# Fitting a helical minibinder to a WXG100 protein

The surface this binder covers is a long, mostly hydrophobic face formed by the target's helices. It is rich in methionine and leucine and edged with polar residues, with a loop tryptophan at one end. The target is a WXG100 family type VII secretion target from Micrococcales, and the 77-residue minibinder lays two helices along it.

Target sequence: MSQSYDRSTFYGIDTQATRDGATSMQGNADDLGSMVQDISSLLGEVLWIGPAAQRFKGEWDGSMRPQMQQAADSLQANAAEMRRRADAQDAASA

Starting binder: MKKLKKLLKLLKKAKKKFKSSHDIFDRFAEANGDKDSKTERTRKKIPSLSEMFDKFMDELEEEIEAQEGKKKKKKKD

The predicted pose of the binder on its target:
């Protein structure tokens, strides 16, 4: 028997697991966005001075913060895509 | 000192969130056989960010240790 039938049955119909994953990913994206703000705030409050402190803060502002925000945005977009696929699959199965 | 340790905790939490998302991507890609290049690009970026978090956490731990060493040395005087 060909795999197309069994593959569809086992992998194509677990839309609840896909939605659960999307919800978790959305939550991670939201948390990461909040953490970007919290980390930036703490760096402004810490009593940490000197060349190492300036390098760390510069690397945060210039590299890590933008990349972390971009990754959070990408996670949100992928979570939405996971939901769209689950919705389309449920509609096809109705 | 307290805020430096709090900052370290936040970096650790953020790394865990990226790892969790990477695991979710793996399950999603396996379940759908999905080779979408956008999804794959995001997936590949997460490990690189994890390495940056590790680097930042190491630097922060060194500073925490340095400040604790200075207080210990000052106390000895």
């Amino acid at each position: 028997m060909s795999q197309s039938y069994d593959r569809s049955t086992f992998y194509g119909i677990d839309t609840q697991a896909t939605r659960d994953g999307a919800t978790s990913m959305q939550g991670n994206a939201d948390d990461l966005g909040s953490m970007v703000q919290d980390i930036s705030s703490l760096l402004g409050e810490v009593l940490w001075i000197g060349p190492a402190a300036q390098r760390f803060k510069g690397e945060w502002d210039g590299s890590m913060r933008p990349q972390m925000q971009q990754a959070a945005d990408s996670l949100q977009a992928n979570a939405a895509e996971m939901r769209r696929r689950a919705d389309a699959q449920d509609a096809a199965s109705a | 000192m307290k805020k430096l340790k709090k900052l370290l905790k936040l970096l650790k939490k953020a790394k865990k969130k990226f790892k969790s998302s990477h695991d979710i991507f793996d399950r999603f890609a396996e379940a759908n056989g999905d080779k979408d290049s956008k999804t794959e690009r995001t997936r590949k970026k997460i490990p690189s960010l994890s390495e940056m978090f590790d680097k930042f956490m190491d630097e922060l731990e060194e500073e925490i240790e340095a400040q604790e060493g200075k207080k210990k040395k000052k106390k000895k005087d």

Every structure here is modelled, and every statement about binding is a prediction from those models rather than a measurement. Each variant is built on the incumbent, the best design so far, and its mutations are carried forward only if it replaces that design.

## Along the two binder helices

The I24Q, T39A, L49S variant's predicted binding parallels that of the starting design. Q24 trades nonpolar contact with the target's G21, M25 and M82 for hydrogen bonds to its S24 and N28. A39 loses the hydrogen bond to target N78, while S49 makes one to target Q67. Gains and losses may cancel.

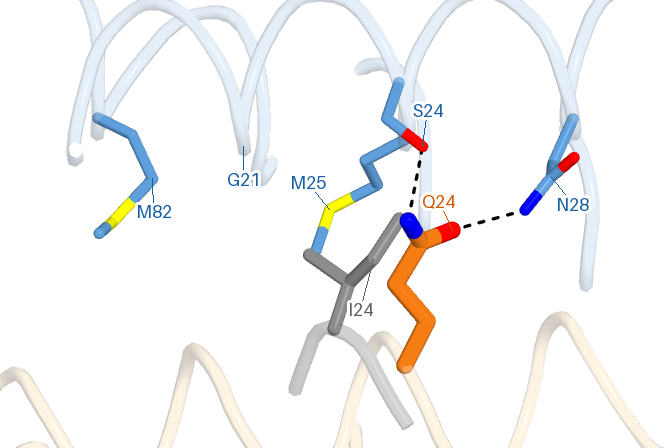
I24Q (old side chain gray, new orange) beside target S24, M25, N28 and M82 (blue). Each close-up shows one of several predicted models, with close polar atoms joined by dashes; the description keeps to bonds found in a majority of the models.

Predicted affinity for the L4F, I24Q variant stays about the same. F4 meets target V46 and W48 just as leucine did, so the larger ring finds no new partner. Q24 again bonds to target S24 and N28, and again binder S20 loses its own bond to N28, suggesting competition.

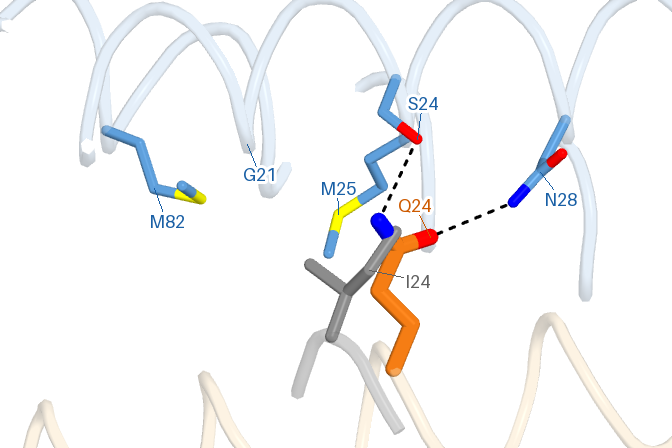
I24Q with target G21, S24, M25, N28 and M82.

In the modelled complex, F18Y with F56Y is an affinity-neutral change. Y18 keeps target L32 and A71 but leaves M68. Y56 gains a hydrogen bond to target E59 and loses W60, so added polarity seems only to offset the lost packing.

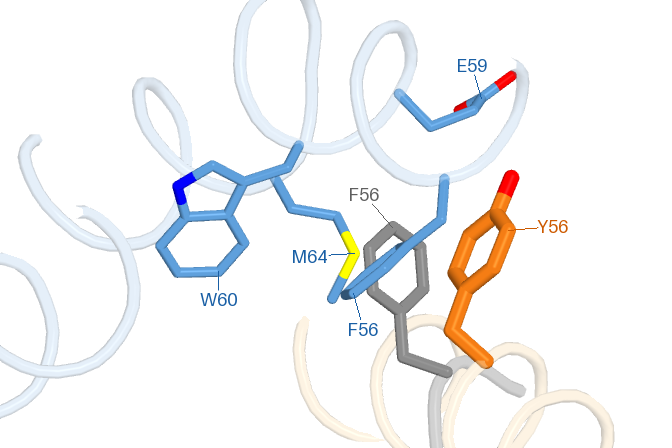
Binder F56Y beside target F56, E59, W60 and M64.

The F56L variant's predicted binding outperforms the incumbent's. Leucine keeps target F56, E59 and M64 and gives up W60. Around it, binder L7 and L60 now reach target F56, and binder M52 reaches target S63. Leucine's shape may let these neighbours settle closer than the ring allowed. F56L is carried forward.

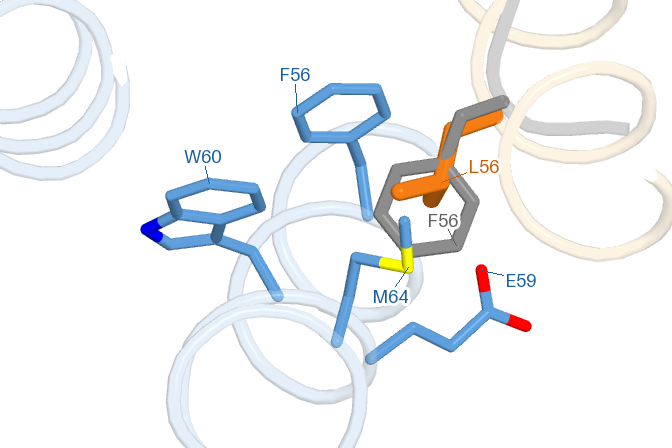
Binder F56L beside target F56, E59, W60 and M64.

## The hydrophobic face and its margins

Predicted affinity for E30A is essentially unchanged. Neither side chain holds a steady contact with the target from this site late in helix 1. New hydrogen bonds elsewhere, from the binder's A31 backbone to target R85 and binder T42 to target S74, bring no evident benefit.

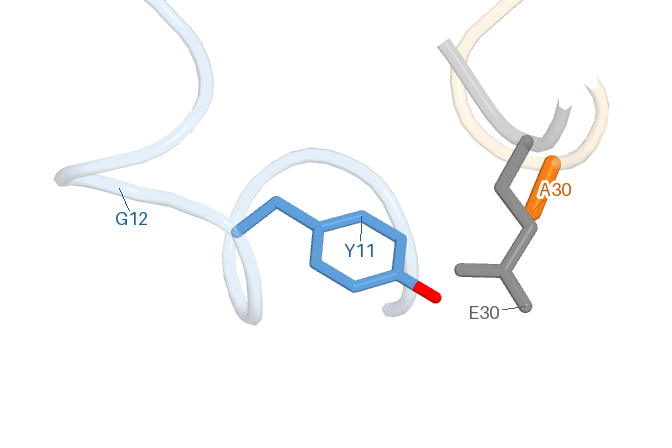
E30A with target Y11 and G12.

Together, E30N, F53W and L60H are strongly affinity-reducing in the model. N30 stays unengaged, W53 adds target W60, and H60 hydrogen-bonds to the backbone of target A52, while binder L7 loses target F56. These contacts hardly explain so large a drop. Crowding by tryptophan or burial of a polar histidine could contribute.

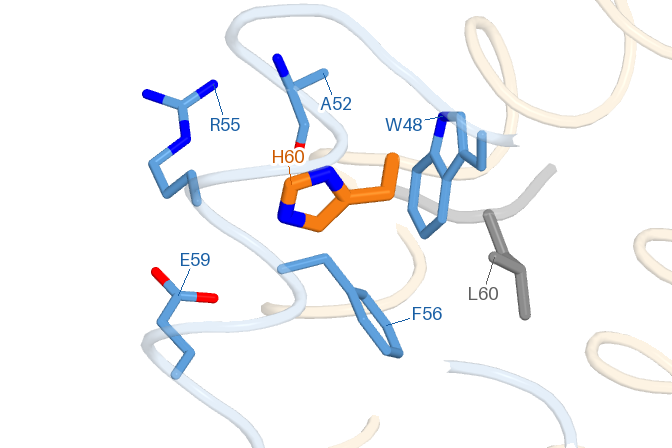
L60H beside target W48, A52 and F56.

The L7I, A31K, L56M variant is expected to bind about as well as the incumbent. I7 exchanges target F56 for L43, and K31 finds no steady partner. M56 regains target W60, but binder F18 loses target L32 and M68. Hydrophobic contact appears simply to be redistributed.

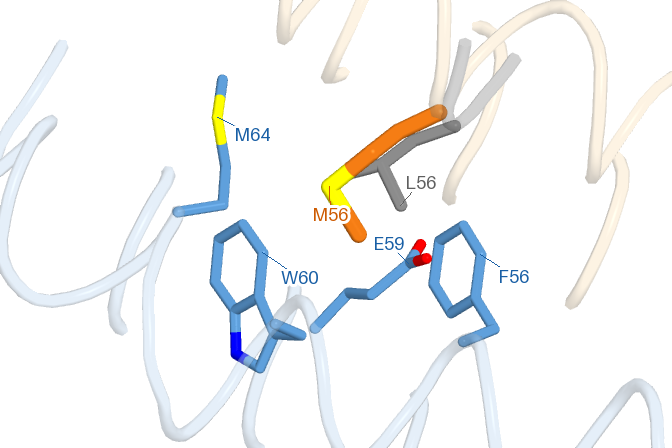
L56M beside target F56, E59, W60 and M64.

Predicted affinity for the K3Q, L56I variant goes down. Neutral Q3 cannot keep lysine's salt bridge to target E45, and the beta-branched I56 loses contact with target E59. Either could matter, and this pairing cannot separate them.

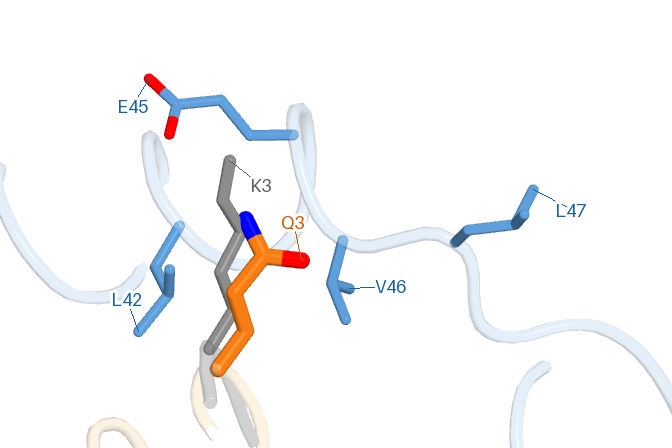
K3Q beside target L42, E45 and V46.

L7Y is modelled as a strongly affinity-reducing change. Leucine lay against target I39, L42 and F56, whereas tyrosine keeps L42 and turns toward L43 and W48. A long ring with a polar tip probably fits this nonpolar site poorly.

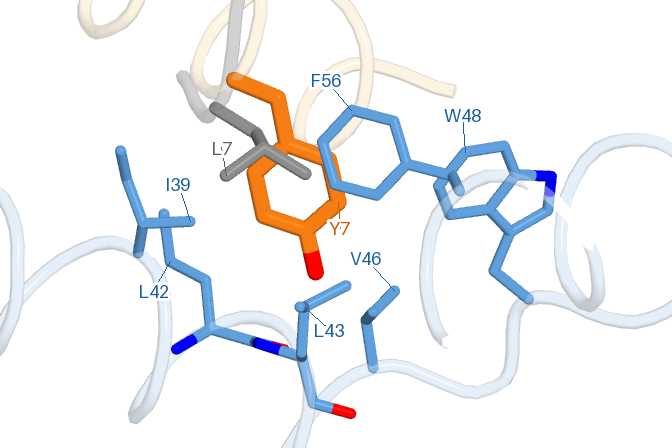
L7Y among target I39, L42, L43, W48 and F56.

## The middle of helix 2

The A14F, M52N variant underperforms the incumbent in predicted binding. Where alanine only grazed the target, F14 engages its L32, M35, V36 and M68, though binder F18 loses M68. The shorter N52 retains target M64 but drops S63 and Q67, and the salt bridge from binder K55 to target E59 disappears. Those losses may outweigh the new packing.

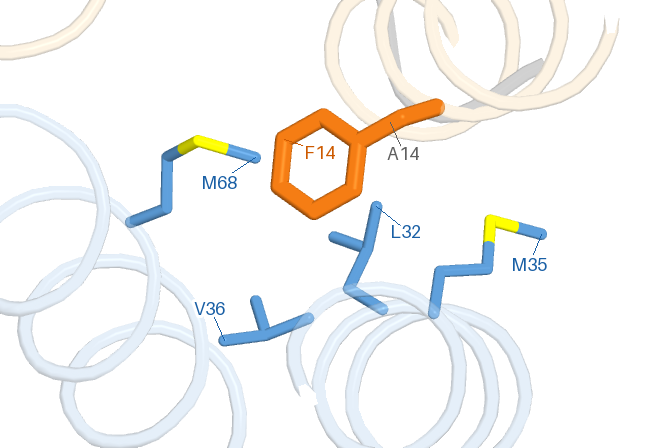
A14F among target L32, M35, V36 and M68.

Predicted affinity for M52H stays about level. Histidine keeps target M64 and replaces contacts with S63 and Q67 by a hydrogen bond to target E59. This site seems to accept a polar side chain that can reach a partner.

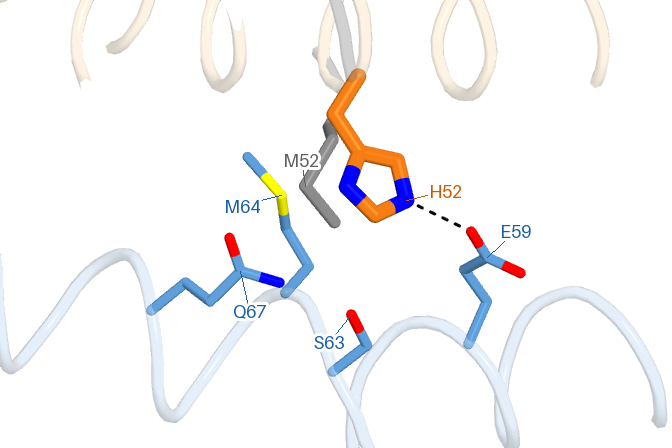
M52H beside target E59, S63, M64 and Q67.

The K35R, M52K, F53L variant is computed to be affinity-enhancing. R35, in the binder's loop, has no more steady contact than lysine had. K52 rests against target M64 and hydrogen-bonds to Q67, which suits a long nonpolar stem with a polar tip. L53 keeps target M64 but loses M68. No mutation can be credited alone, and all three join the incumbent.

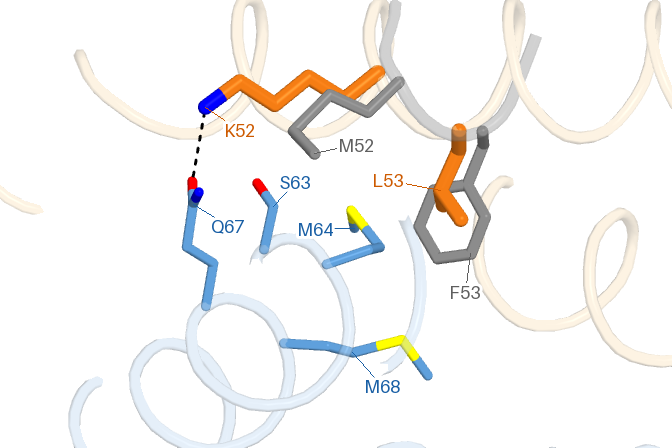
M52K and F53L beside target S63, M64, Q67 and M68.

## Around the target's W48 and N28

Predicted binding of the S20N, A31K, E63L variant falls far below the incumbent's. N20 loses serine's hydrogen bond to target N28, and K31 only brushes target T9 and D14. L63 lies against target W48 and A52 but cannot reproduce glutamate's hydrogen bond to the tryptophan.

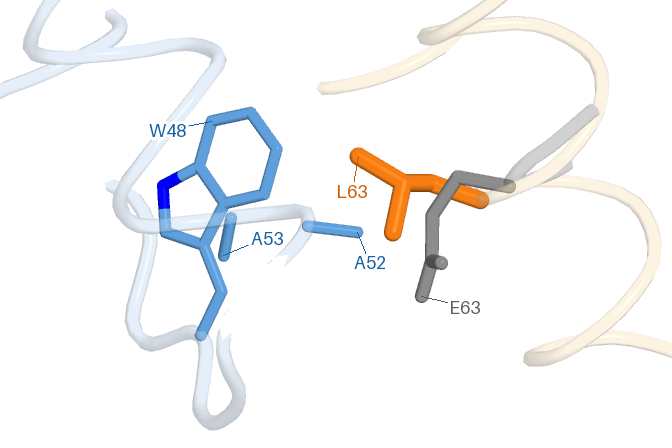
E63L beside target W48, A52 and A53.

For E63L alone, predicted affinity goes down. Here leucine leaves target W48 for A52, A53 and F56, and binder L7 and L11 lose target L43 and I39, respectively. Extra nonpolar contact apparently cannot replace glutamate's hold on W48. The drop is smaller than in the preceding variant, suggesting that S20N, A31K or both added to the cost there.

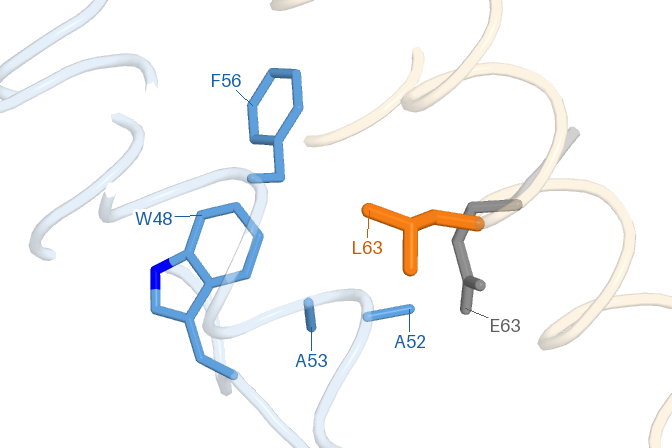
E63L with target W48, A52, A53 and F56.

The L10T, S20D, Q67H combination is affinity-reducing in the model. T10 keeps target I39 while shifting from D38 to M35, and H67 loses glutamine's marginal contact with target W48. D20, like N20, fails to bond to target N28. That hints at a preference for serine, although neither substitution is tested alone.

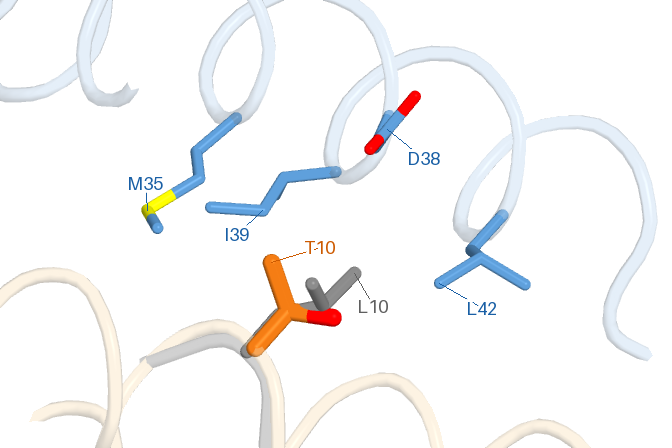
L10T beside target M35, D38, I39 and L42.

## The target-facing side of helix 1

The L11P, L56S variant is predicted to bind far more weakly than the incumbent. P11 loses target I39, and proline tends to disrupt a helix. On helix 2, S56 hydrogen-bonds to target E59 but gives up M64, while binder L4 and L7 lose target W48 and F56, respectively. Backbone strain and lost hydrophobic surface are both plausible causes.

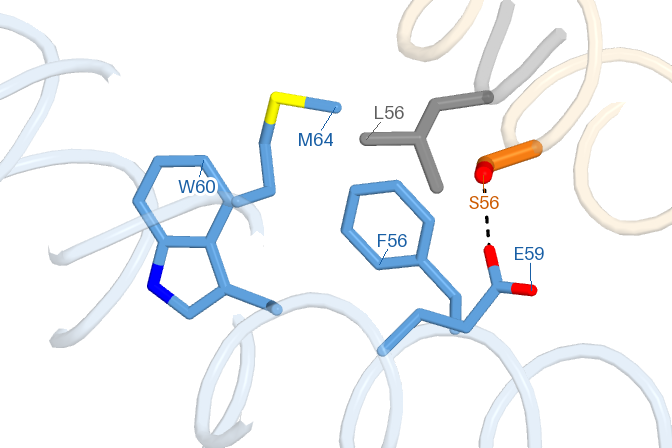
L56S beside target F56, E59, W60 and M64.

Predicted affinity for L11Y stays about the same. Tyrosine keeps target I39 and extends to its F56 and W60, but binder L7 loses target F56. The ring seems to have room, perhaps by taking over surface that a neighbour already covered.

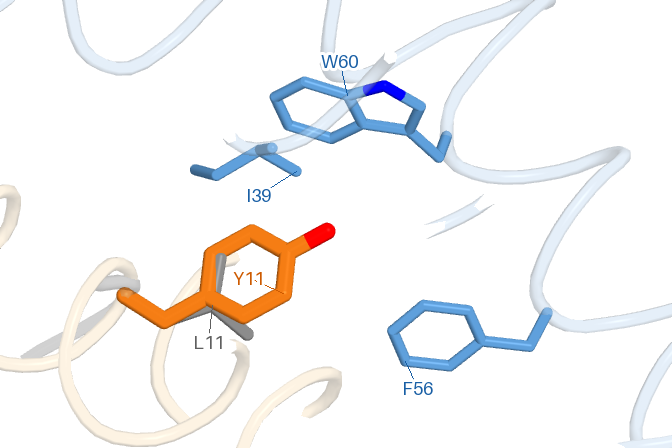
L11Y among target I39, F56 and W60.

L7I with F25Q is an affinity-enhancing change in the modelled complex. I7 keeps target L42 and L43 while releasing I39 and F56. Q25 stays against target M25, leaves L75, and hydrogen-bonds to N78, which phenylalanine could only touch. Binder F18 meanwhile regains target M68 and L75. The amide pairing and repacking may both help, but neither mutation is isolated. Both are kept.

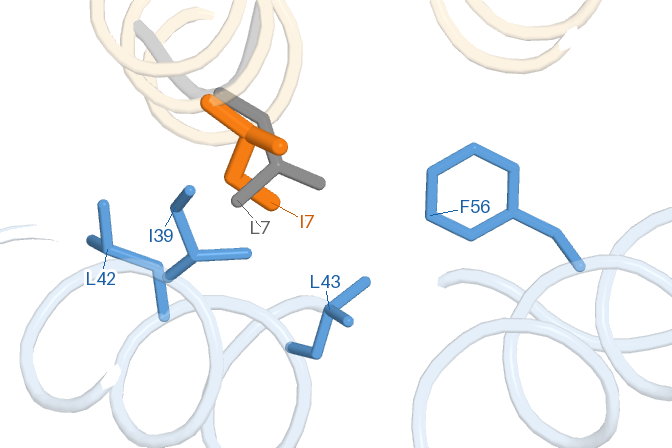
L7I among target I39, L42, L43 and F56.

## The interface as a whole

This last variant is the best overall. It carries L7I, F25Q, K35R, M52K, F53L and F56L, and its predicted binding is far better than the starting design's.

Final binder: MKKLKKILKLLKKAKKKFKSSHDIQDRFAEANGDRDSKTERTRKKIPSLSEKLDKLMDELEEEIEAQEGKKKKKKKD

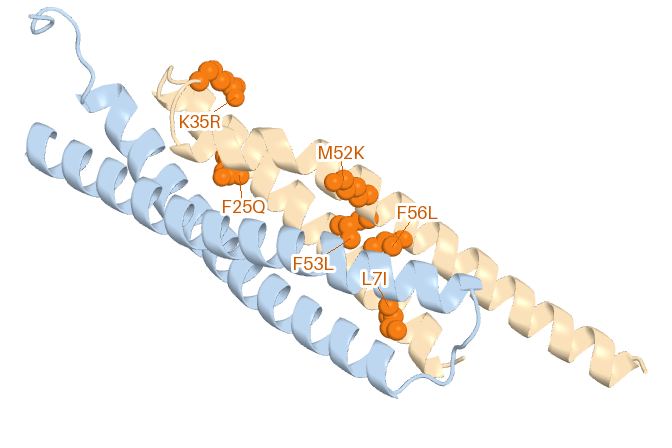
The final complex, with the target pale blue, the binder pale orange and side chains that differ from the start as orange spheres.

The predictions favor a continuous, largely aliphatic stripe on the binder. L4, I7, L10 and L11 cover the target from I39 to W48, F18 sits among its L32, M68, A71 and L75, and L53, L56 and L60 span its M68, M64, F56 and W48. Leucine at binder position 56 is the only gain shown by a single mutation.

Along the edges, they favor polar side chains with definite partners, most clearly binder E63 with target W48. Evidence from combined mutations also supports binder K3 with target E45, S20 with target N28, Q25 with target N78, and K52 with target Q67. Binder K17 keeps a salt bridge to target D31, though it is never mutated.

The predictions argue against tyrosine at binder position 7 and leucine at 63 and, less cleanly, against proline at 11, serine at 56, tryptophan at 53 and histidine at 60. On this face they favor well-fitted nonpolar side chains flanked by hydrogen bonds over added aromatic bulk.